User: The target is the RNA polymerase sigma factor 70 region 4 type 2 domain-containing protein from Paenibacillus larvae.

Target sequence: MEEQIRNDILHQAINQLKPKYRQIIIEFYFQEKPYKEIAQRLGLSQQALAQTLFRARKKLLHYFSKKWGRQTP

Starting nanobody, numbered sequentially: EVQLQASGGGLVQAGGSLRLSCAASGSLSGYDTVAWYRQSPGKERELVAKSALDYIAYADSVKGRFTISNDAAKNTVDLQMNSLKPEDTAVYYCNAGDGLWRIITGRGLDVWGQGTQVTVSS

Folding the sequences together gives this model.
């Protein structure tokens, strides 16, 4: 039950990300694409991609924590 | 404590089809992903197909030929393999994990089933 709520909130938080952040999160973590492939598609250096992933993860955590706080007193 | 069992492998001629099934011995409610991987002798294990929520991904080498799906009647996650080629010969493994949750936590759990051998003859 809590796992289903967690997964629902995680899905909502992913969908709240800006399209660029959401795409990179999906490609790297879900689709398991290498940094090089994602960076080439986006015209970024691998370092710039790593920073973008870091920012995307931070924003995802922010949205998740906010939604999770509403579900768990 | 969840155990996975992959089944459906066998010997098939090139161009043929097989359907693999991944059955769980317990609840998967804590896991957000199910995936199929394969490993040929002397090679590293590679992703074949992954499904989580409404996201589905396939390796380029199987795209258009393989389909991952849920079978609600059997409570399994299946891999339909069509137009099989000799290079698809491998041991196929199913995996369940909390891969999306891992994005948040930096660590996660996954479970692996025993593999099922697929052999495609030319």
């Amino acid at each position: 039950m809590e796992e289903q709520i967690r997964n629902d909130i995680l899905h909502q938080a992913i969908n709240q990300l800006k399209p660029k952040y959401r795409q990179i999160i999906i490609e790297f973590y879900f689709q398991e694409k290498p940094y090089k492939e994602i960076a080439q598609r986006l015209g970024l250096s691998q370092q710039a991609l790593a920073q973008t992933l870091f920012r995307a993860r931070k924003k995802l955590l922010h949205y998740f924590s906010k939604k999770w706080g509403r579900q768990t007193p | 404590e969840v155990q996975l069992q992959a089944s459906g492998g066998g010997l098939v001629q090139a161009g043929g089809s097989l359907r693999l099934s991944c059955a769980a011995s317990g609840s998967l409610s804590g896991y957000d992903t199910v995936a199929w991987y394969r490993q040929s002798p002397g090679k590293e294990r590679e992703l074949v197909a992954k499904s989580a929520l409404d996201y589905i991904a396939y390796a380029d080498s199987v795209k258009g030929r393989f389909t991952i799906s849920n079978d609600a009647a059997k409570n399994t996650v299946d891999l339909q393999m069509n137009s099989l080629k000799p290079e698809d010969t491998a041991v196929y493994y199913c995996n369940a994990g909390d891969g999306l949750w891992r994005i948040i936590t930096g660590r996660g759990l996954d479970v692996w089933g025993q593999g099922t051998q697929v052999t495609v003859s030319s």

All structures and binding effects discussed here are computed predictions, not experimental measurements.

What do D54T in CDR2 and G99V in CDR3 do?

Reply: They give a predicted gain, and this mutant becomes the working design. The starting nanobody has no reliable placement on the target. Now Val99 rests against the target's Tyr29 and Phe30, while Thr54 only grazes its His11. Valine plausibly offers those rings a nonpolar surface that glycine lacks, though either replacement could contribute.

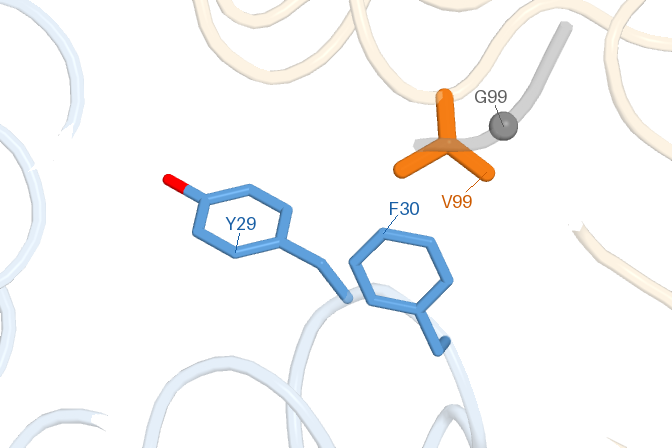
G99V beside target Tyr29 and Phe30, with the old residue gray, the new one orange and the target's residues blue. These views use one predicted model apiece and draw its polar contacts as dashes; the text counts only contacts that most of the models share.

User: What about L100I and I103V, both in CDR3?

Reply: The predicted loss is large. In the working design, Leu100 lies against the target's Arg6, Leu10 and Phe64, and Ile103 against its Tyr29, Leu60 and Leu61. The mutant cannot be placed with confidence. Both replacements stay hydrophobic, which suggests that side-chain shape or reach matters against these helices.

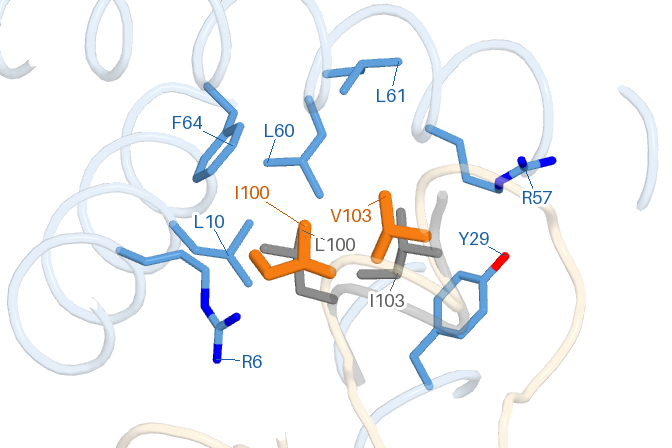
L100I and I103V with target Arg6, Leu10, Tyr29, Leu60, Leu61 and Phe64.

User: And S29V, A52R and V99R, one in each CDR?

Reply: These also bring a large predicted loss, with no dependable pose. Valine cannot reproduce Ser29's side-chain hydrogen bond to target Glu3. Ala52 and Val99 both touch target Phe30, so the arginines may put too much bulk and charge around that ring.

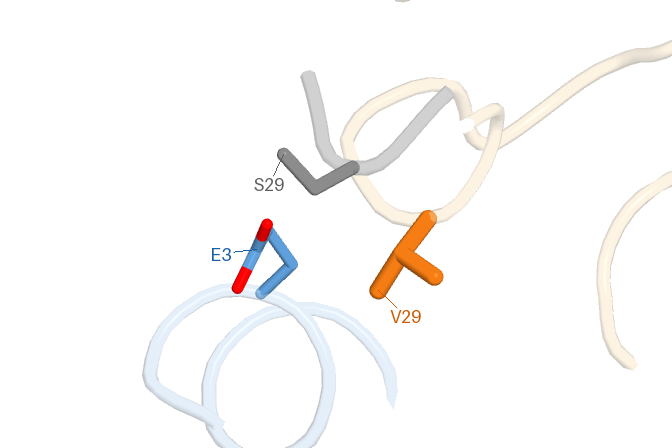
S29V overlaid on the earlier pose, beside target Glu3.

User: How do Y55N and A57L in CDR2 fare?

Reply: They produce a predicted loss. Tyr55 covers the target's Ile14, Ile26 and Phe30, and Ala57 sits against its Gln31, whereas the mutant's position is uncertain. Asparagine may be too small and polar for that hydrophobic patch, or leucine may crowd its surroundings.

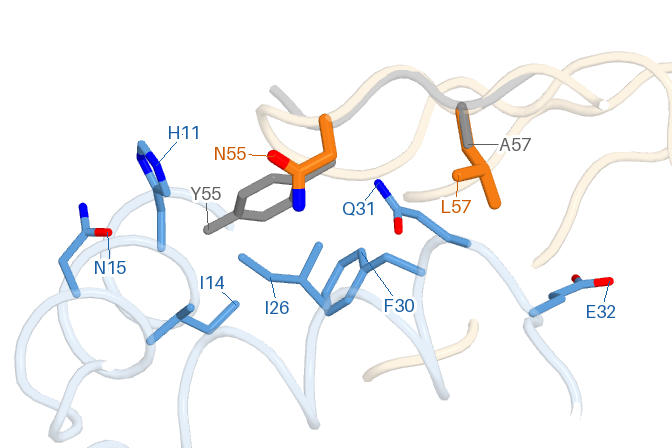
Y55N and A57L overlaid on the earlier pose, near target Ile14, Ile26, Phe30 and Gln31.

User: What happens with L53M and Y55S?

Reply: A predicted loss follows, and no clear binding mode emerges. Leu53 normally contacts the target's Asn7, Leu10 and Phe30. Methionine is similarly nonpolar but more flexible, while serine probably leaves much of the patch beneath the binder's Tyr55 uncovered.

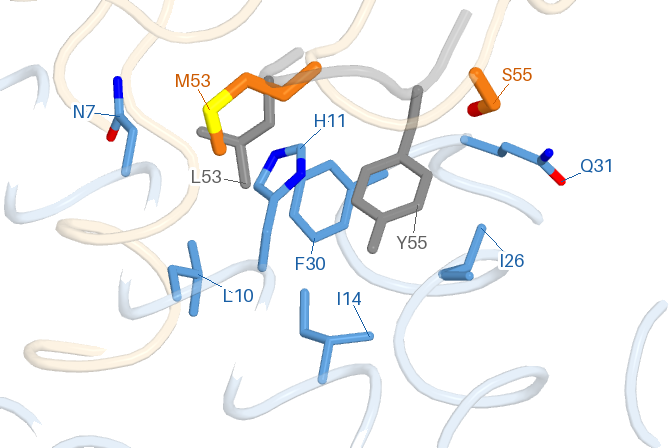
L53M and Y55S with target Asn7, Leu10, Ile14, Ile26 and Phe30.

User: And L53F with A57S?

Reply: This pair is a predicted loss too, without a trustworthy pose. A rigid ring may fit poorly where Leu53 meets target Leu10 and Phe30, and serine adds a hydroxyl where Ala57 touches target Gln31. Their effects cannot be separated.

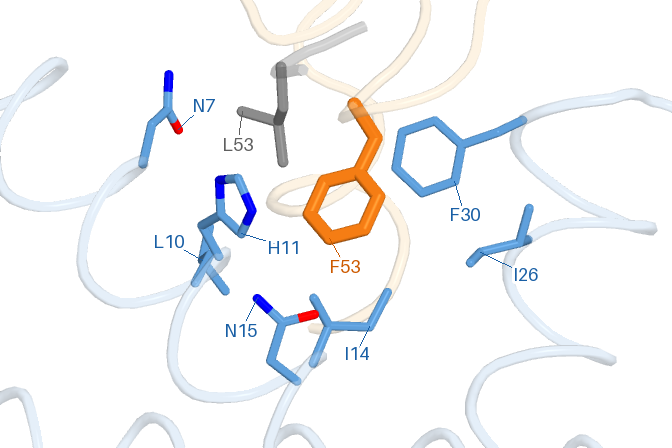
L53F near target Asn7, Leu10, His11 and Phe30.

User: What do D32G in CDR1 and V99M in CDR3 do?

Reply: The result is a predicted loss, with the nanobody's placement unresolved. Glycine cannot form Asp32's salt bridge to target Arg6 and may loosen the loop. Methionine is longer than Val99 and might sit less neatly against target Tyr29 and Phe30.

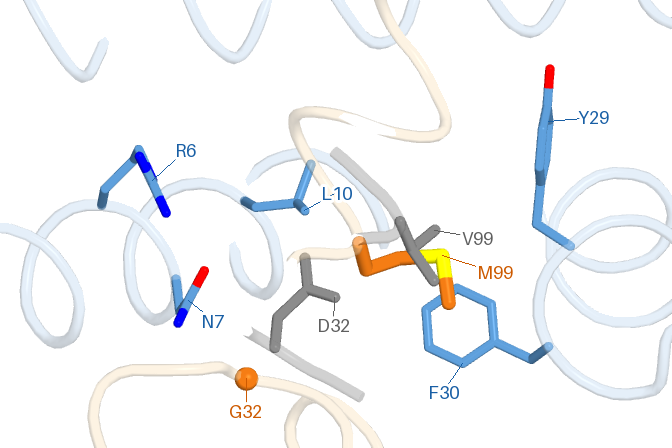
D32G and V99M with target Arg6, Tyr29 and Phe30.

User: How about Y55A with I104L?

Reply: That mutant shows a predicted loss and no convincing pose. Ile104 bonds to target Arg57 through its backbone, which leucine could in principle also do. Alanine removes most of the side chain covering target Ile14, Ile26 and Phe30. Three mutants now hint that binder position 55 needs nonpolar bulk, although none changes it alone.

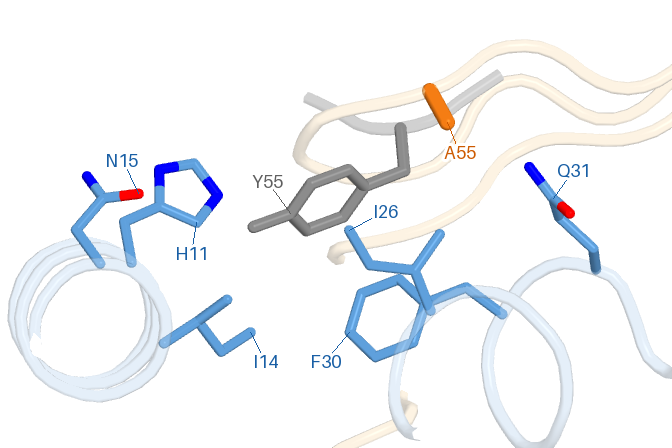
Y55A near target Ile14, Ile26 and Phe30.

User: What comes of D32W and K50V?

Reply: A predicted loss comes with these, and the complex is poorly defined. They remove the binder's half of two salt bridges: Asp32 to target Arg6, and CDR2's Lys50 to target Glu32. Lys50 also leans on target Phe30, which the shorter valine may struggle to reach.

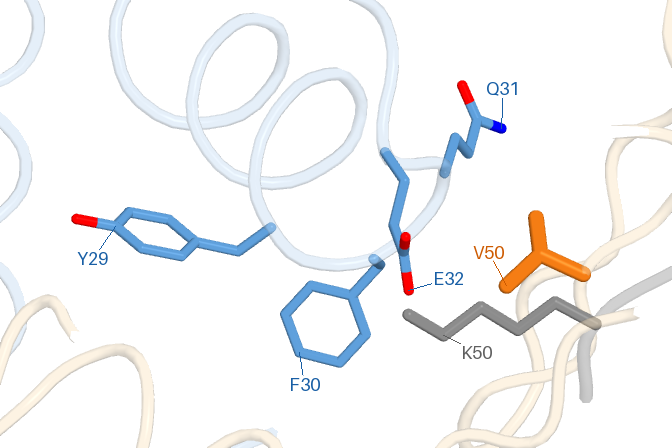
K50V beside target Phe30 and Glu32.

User: What about A52F, L53G and Y55I together in CDR2?

Reply: They yield a predicted gain and enter the working design. Ala52 touches only Phe30 on the target, but Phe52 also reaches Asn7, Leu10 and His11, with a backbone hydrogen bond to that histidine. Gly53 merely brushes target His11, so Phe52 appears to take over Leu53's packing, perhaps with glycine making room. Ile55 keeps target Phe30 and exchanges Ile14 and Ile26 for His11.

Elsewhere, the binder's Gly30 gains a backbone hydrogen bond to target Glu3, and framework Tyr37 and Leu47 meet target Glu32 and Gln31, respectively. Some packing by the binder's Ser29, Lys50 and Val99 disappears. The credit belongs to the three replacements as a set.

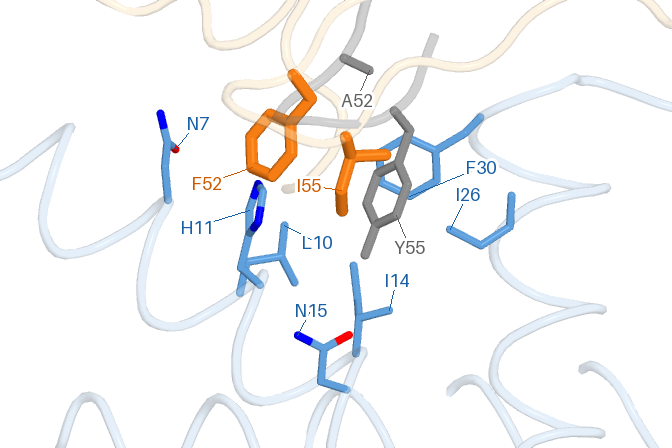
A52F and Y55I with target Asn7, Leu10, His11, Ile14 and Phe30.

User: What do F52E and the CDR3 replacement R102G do?

Reply: They cause a large predicted loss, leaving no reliable pose. Glutamate puts a charge where Phe52 meets the nonpolar target residues Leu10 and Phe30, and glycine removes the Arg102 side chain that lies against target Tyr29. Either could be costly.

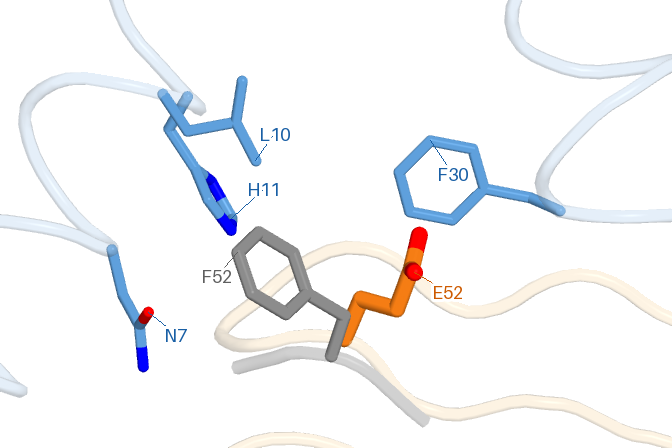
F52E overlaid on the earlier pose, near target Asn7, Leu10, His11 and Phe30.

User: And F52L with R102H?

Reply: Predicted binding is essentially unchanged, so the working design keeps Phe52 and Arg102. Leu52 still touches target Leu10, His11 and Phe30, without the Asn7 contact or the His11 hydrogen bond, and His102 still meets target Tyr29. The binder gains a backbone bond from Tyr31 to target Asn7 and drops one from Ile104 to target Arg57. A sizeable hydrophobic side chain seems sufficient at position 52, even without a ring.

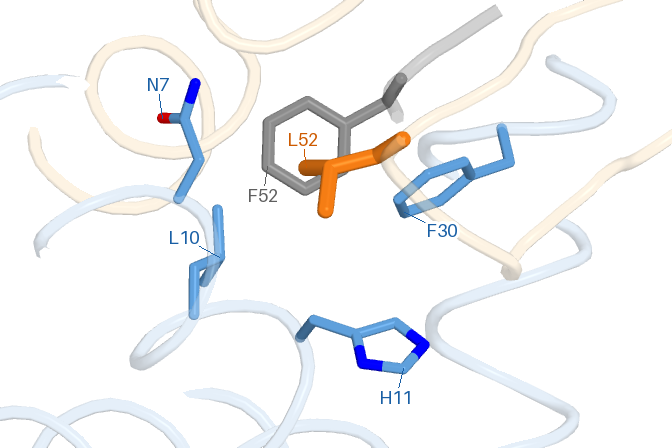
F52L among target Asn7, Leu10, His11 and Phe30.

User: How do I55F, A57D and I103L fare?

Reply: They amount to a predicted loss. Phe55 keeps target Phe30 but trades His11 for Ile26. Asp57 holds alanine's contacts with target Phe30 and Gln31, bringing a possibly unwelcome charge beside the ring, and Leu103 no longer reaches target Leu61. Some new contacts form elsewhere, but the binder's Ser29 and Gly30 lose their hydrogen bonds to target Glu3, as does Tyr37 to target Glu32, suggesting a shifted fit.

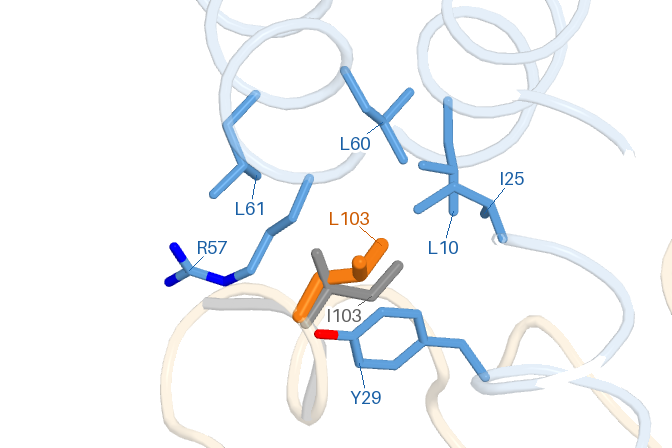
I103L with target Tyr29, Arg57, Leu60 and Leu61.

User: What about I103E and I104D?

Reply: Here the predicted loss is large, and the nanobody has no settled position. Ile103 normally nestles against target Tyr29, Leu60 and Leu61, while both isoleucines bond through their backbones to target Arg57. Acids might seem to suit that arginine, but burying charge beside the leucines probably outweighs any attraction.

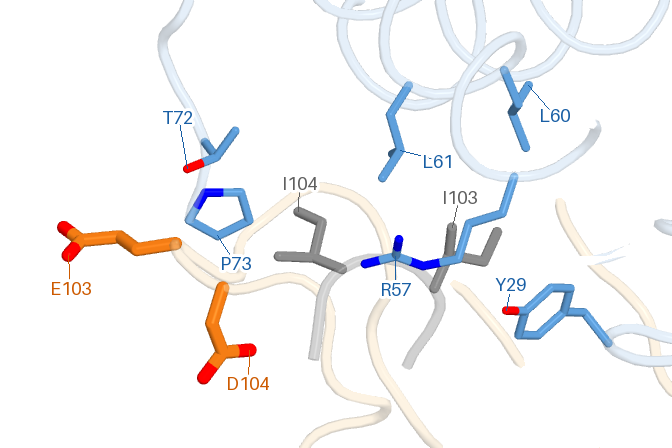
I103E and I104D overlaid on the earlier pose, near target Tyr29, Arg57, Leu60 and Leu61.

User: And G30L with D32Y in CDR1?

Reply: This gives a predicted loss. Tyr32 lies against target Arg6, Asn7 and Leu10, with a hydrogen bond replacing the salt bridge to Arg6. Leu30 touches target Glu3, but the hydrogen bonds to that acid from binder positions 29 and 30 vanish. The added packing may not compensate for those polar contacts.

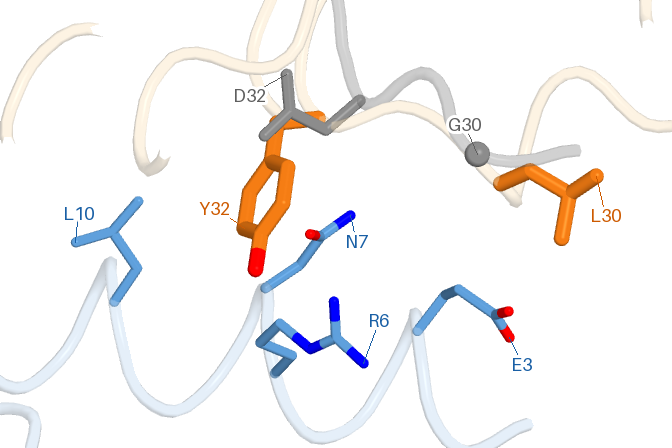
G30L and D32Y with target Glu3, Arg6, Asn7 and Leu10.

User: What happens with D32N and L100H?

Reply: A predicted gain results, and both replacements carry forward. Asn32 gives up the salt bridge to target Arg6 and instead touches and hydrogen-bonds to target Asn7, so that bridge is evidently dispensable here. His100 keeps leucine's target partners, Arg6, Leu10 and Phe64. Its polar ring may suit this partly charged site, but neither replacement is tested alone.

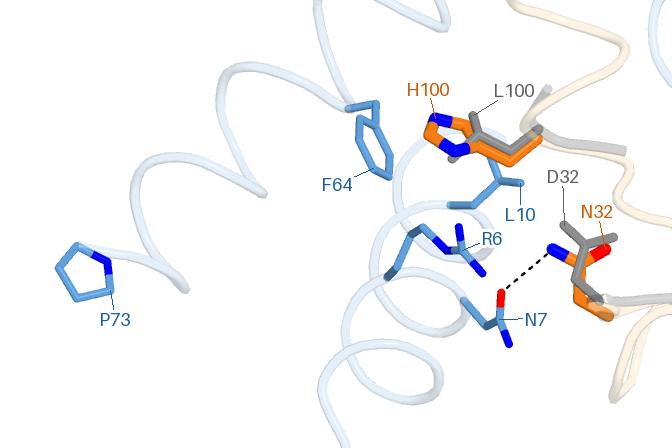
D32N and L100H with target Arg6, Asn7, Leu10 and Phe64.

User: How about K50R and Y58R in CDR2?

Reply: They lead to a predicted loss. Arg50 retains the salt bridge to target Glu32 and the contact with Phe30, while its hydrogen bond moves from the target's Tyr29 backbone to that of Phe30. Arg58 preserves tyrosine's backbone bond to target Gln31. Such similar contacts do not explain the result.

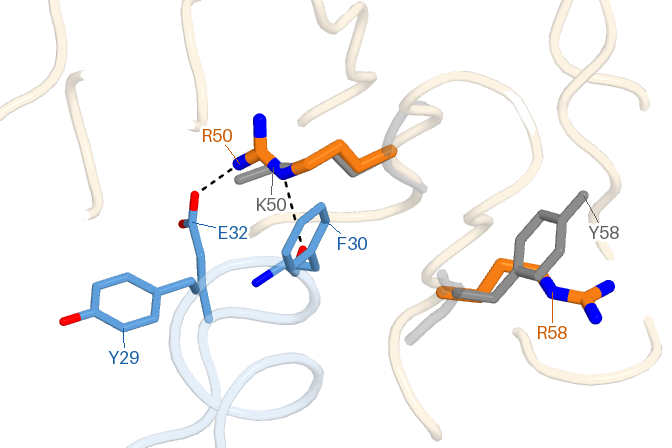
K50R and Y58R with target Tyr29, Phe30 and Glu32.

User: What do V34M in CDR1 and I55L in CDR2 do?

Reply: They bring a predicted gain and join the working design. Ile55 by this stage touches target His11, Ile14 and Phe30, and Leu55 keeps the latter two. Neither Val34 nor Met34 makes steady target contact. The contacts offer no clear reason, though leucine's shape or packing within the nanobody might help.

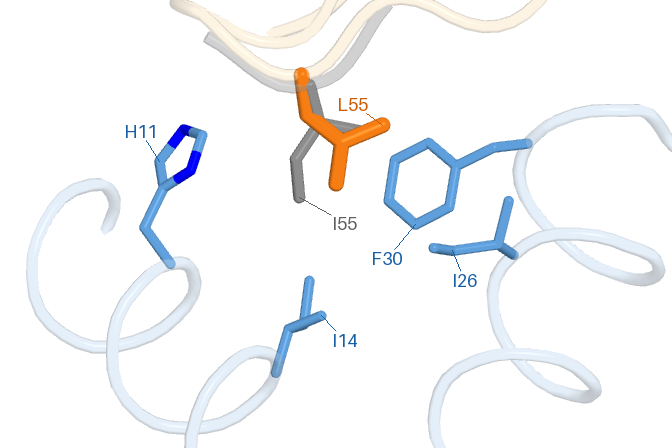
I55L near target His11, Ile14, Ile26 and Phe30.

User: Which design is best overall?

Reply: The current working design is, with a large predicted gain over the start and a confidently modelled interface. Relative to the starting nanobody, it carries D32N, V34M, A52F, L53G, D54T, Y55L, G99V and L100H.

Final sequence: EVQLQASGGGLVQAGGSLRLSCAASGSLSGYNTMAWYRQSPGKERELVAKSFGTLIAYADSVKGRFTISNDAAKNTVDLQMNSLKPEDTAVYYCNAGDVHWRIITGRGLDVWGQGTQVTVSS

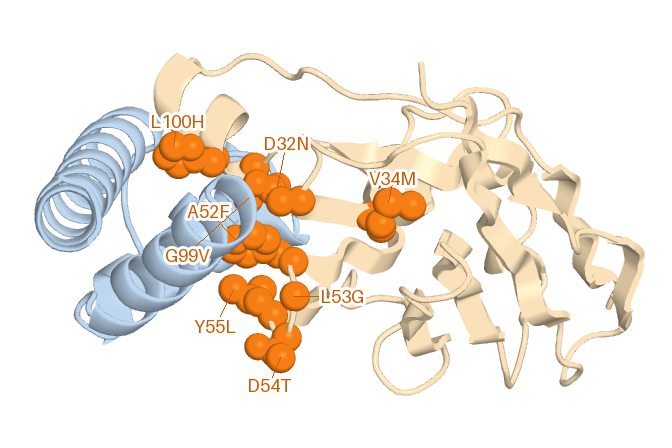
The whole final complex, with the target pale blue, the binder pale orange and side chains that differ from the start as orange spheres.

User: What does this target want from a binder?

Reply: The predictions favor hydrophobic cover around the target's Phe30 and the nearby Leu10 and Ile14. The binder supplies phenylalanine or leucine at 52 alongside glycine at 53, leucine or isoleucine at 55, and valine at 99. In CDR3, Ile103 fits target Tyr29, Leu60 and Leu61, while His100 meets target Arg6, Leu10 and Phe64.

Around that core, they favor specific polar partners: Ser29 and Gly30 for target Glu3, Asn32 for target Asn7, Tyr37 and Lys50 for target Glu32, and the backbone at 103 and 104 for target Arg57.

They disfavor charge at binder positions 52, 99 and 103, small side chains at 55, and bulky ones at 30 and 32. Even conservative replacements of Ile103 accompany predicted losses. Because every mutant combines replacements, these preferences for individual positions remain inferences.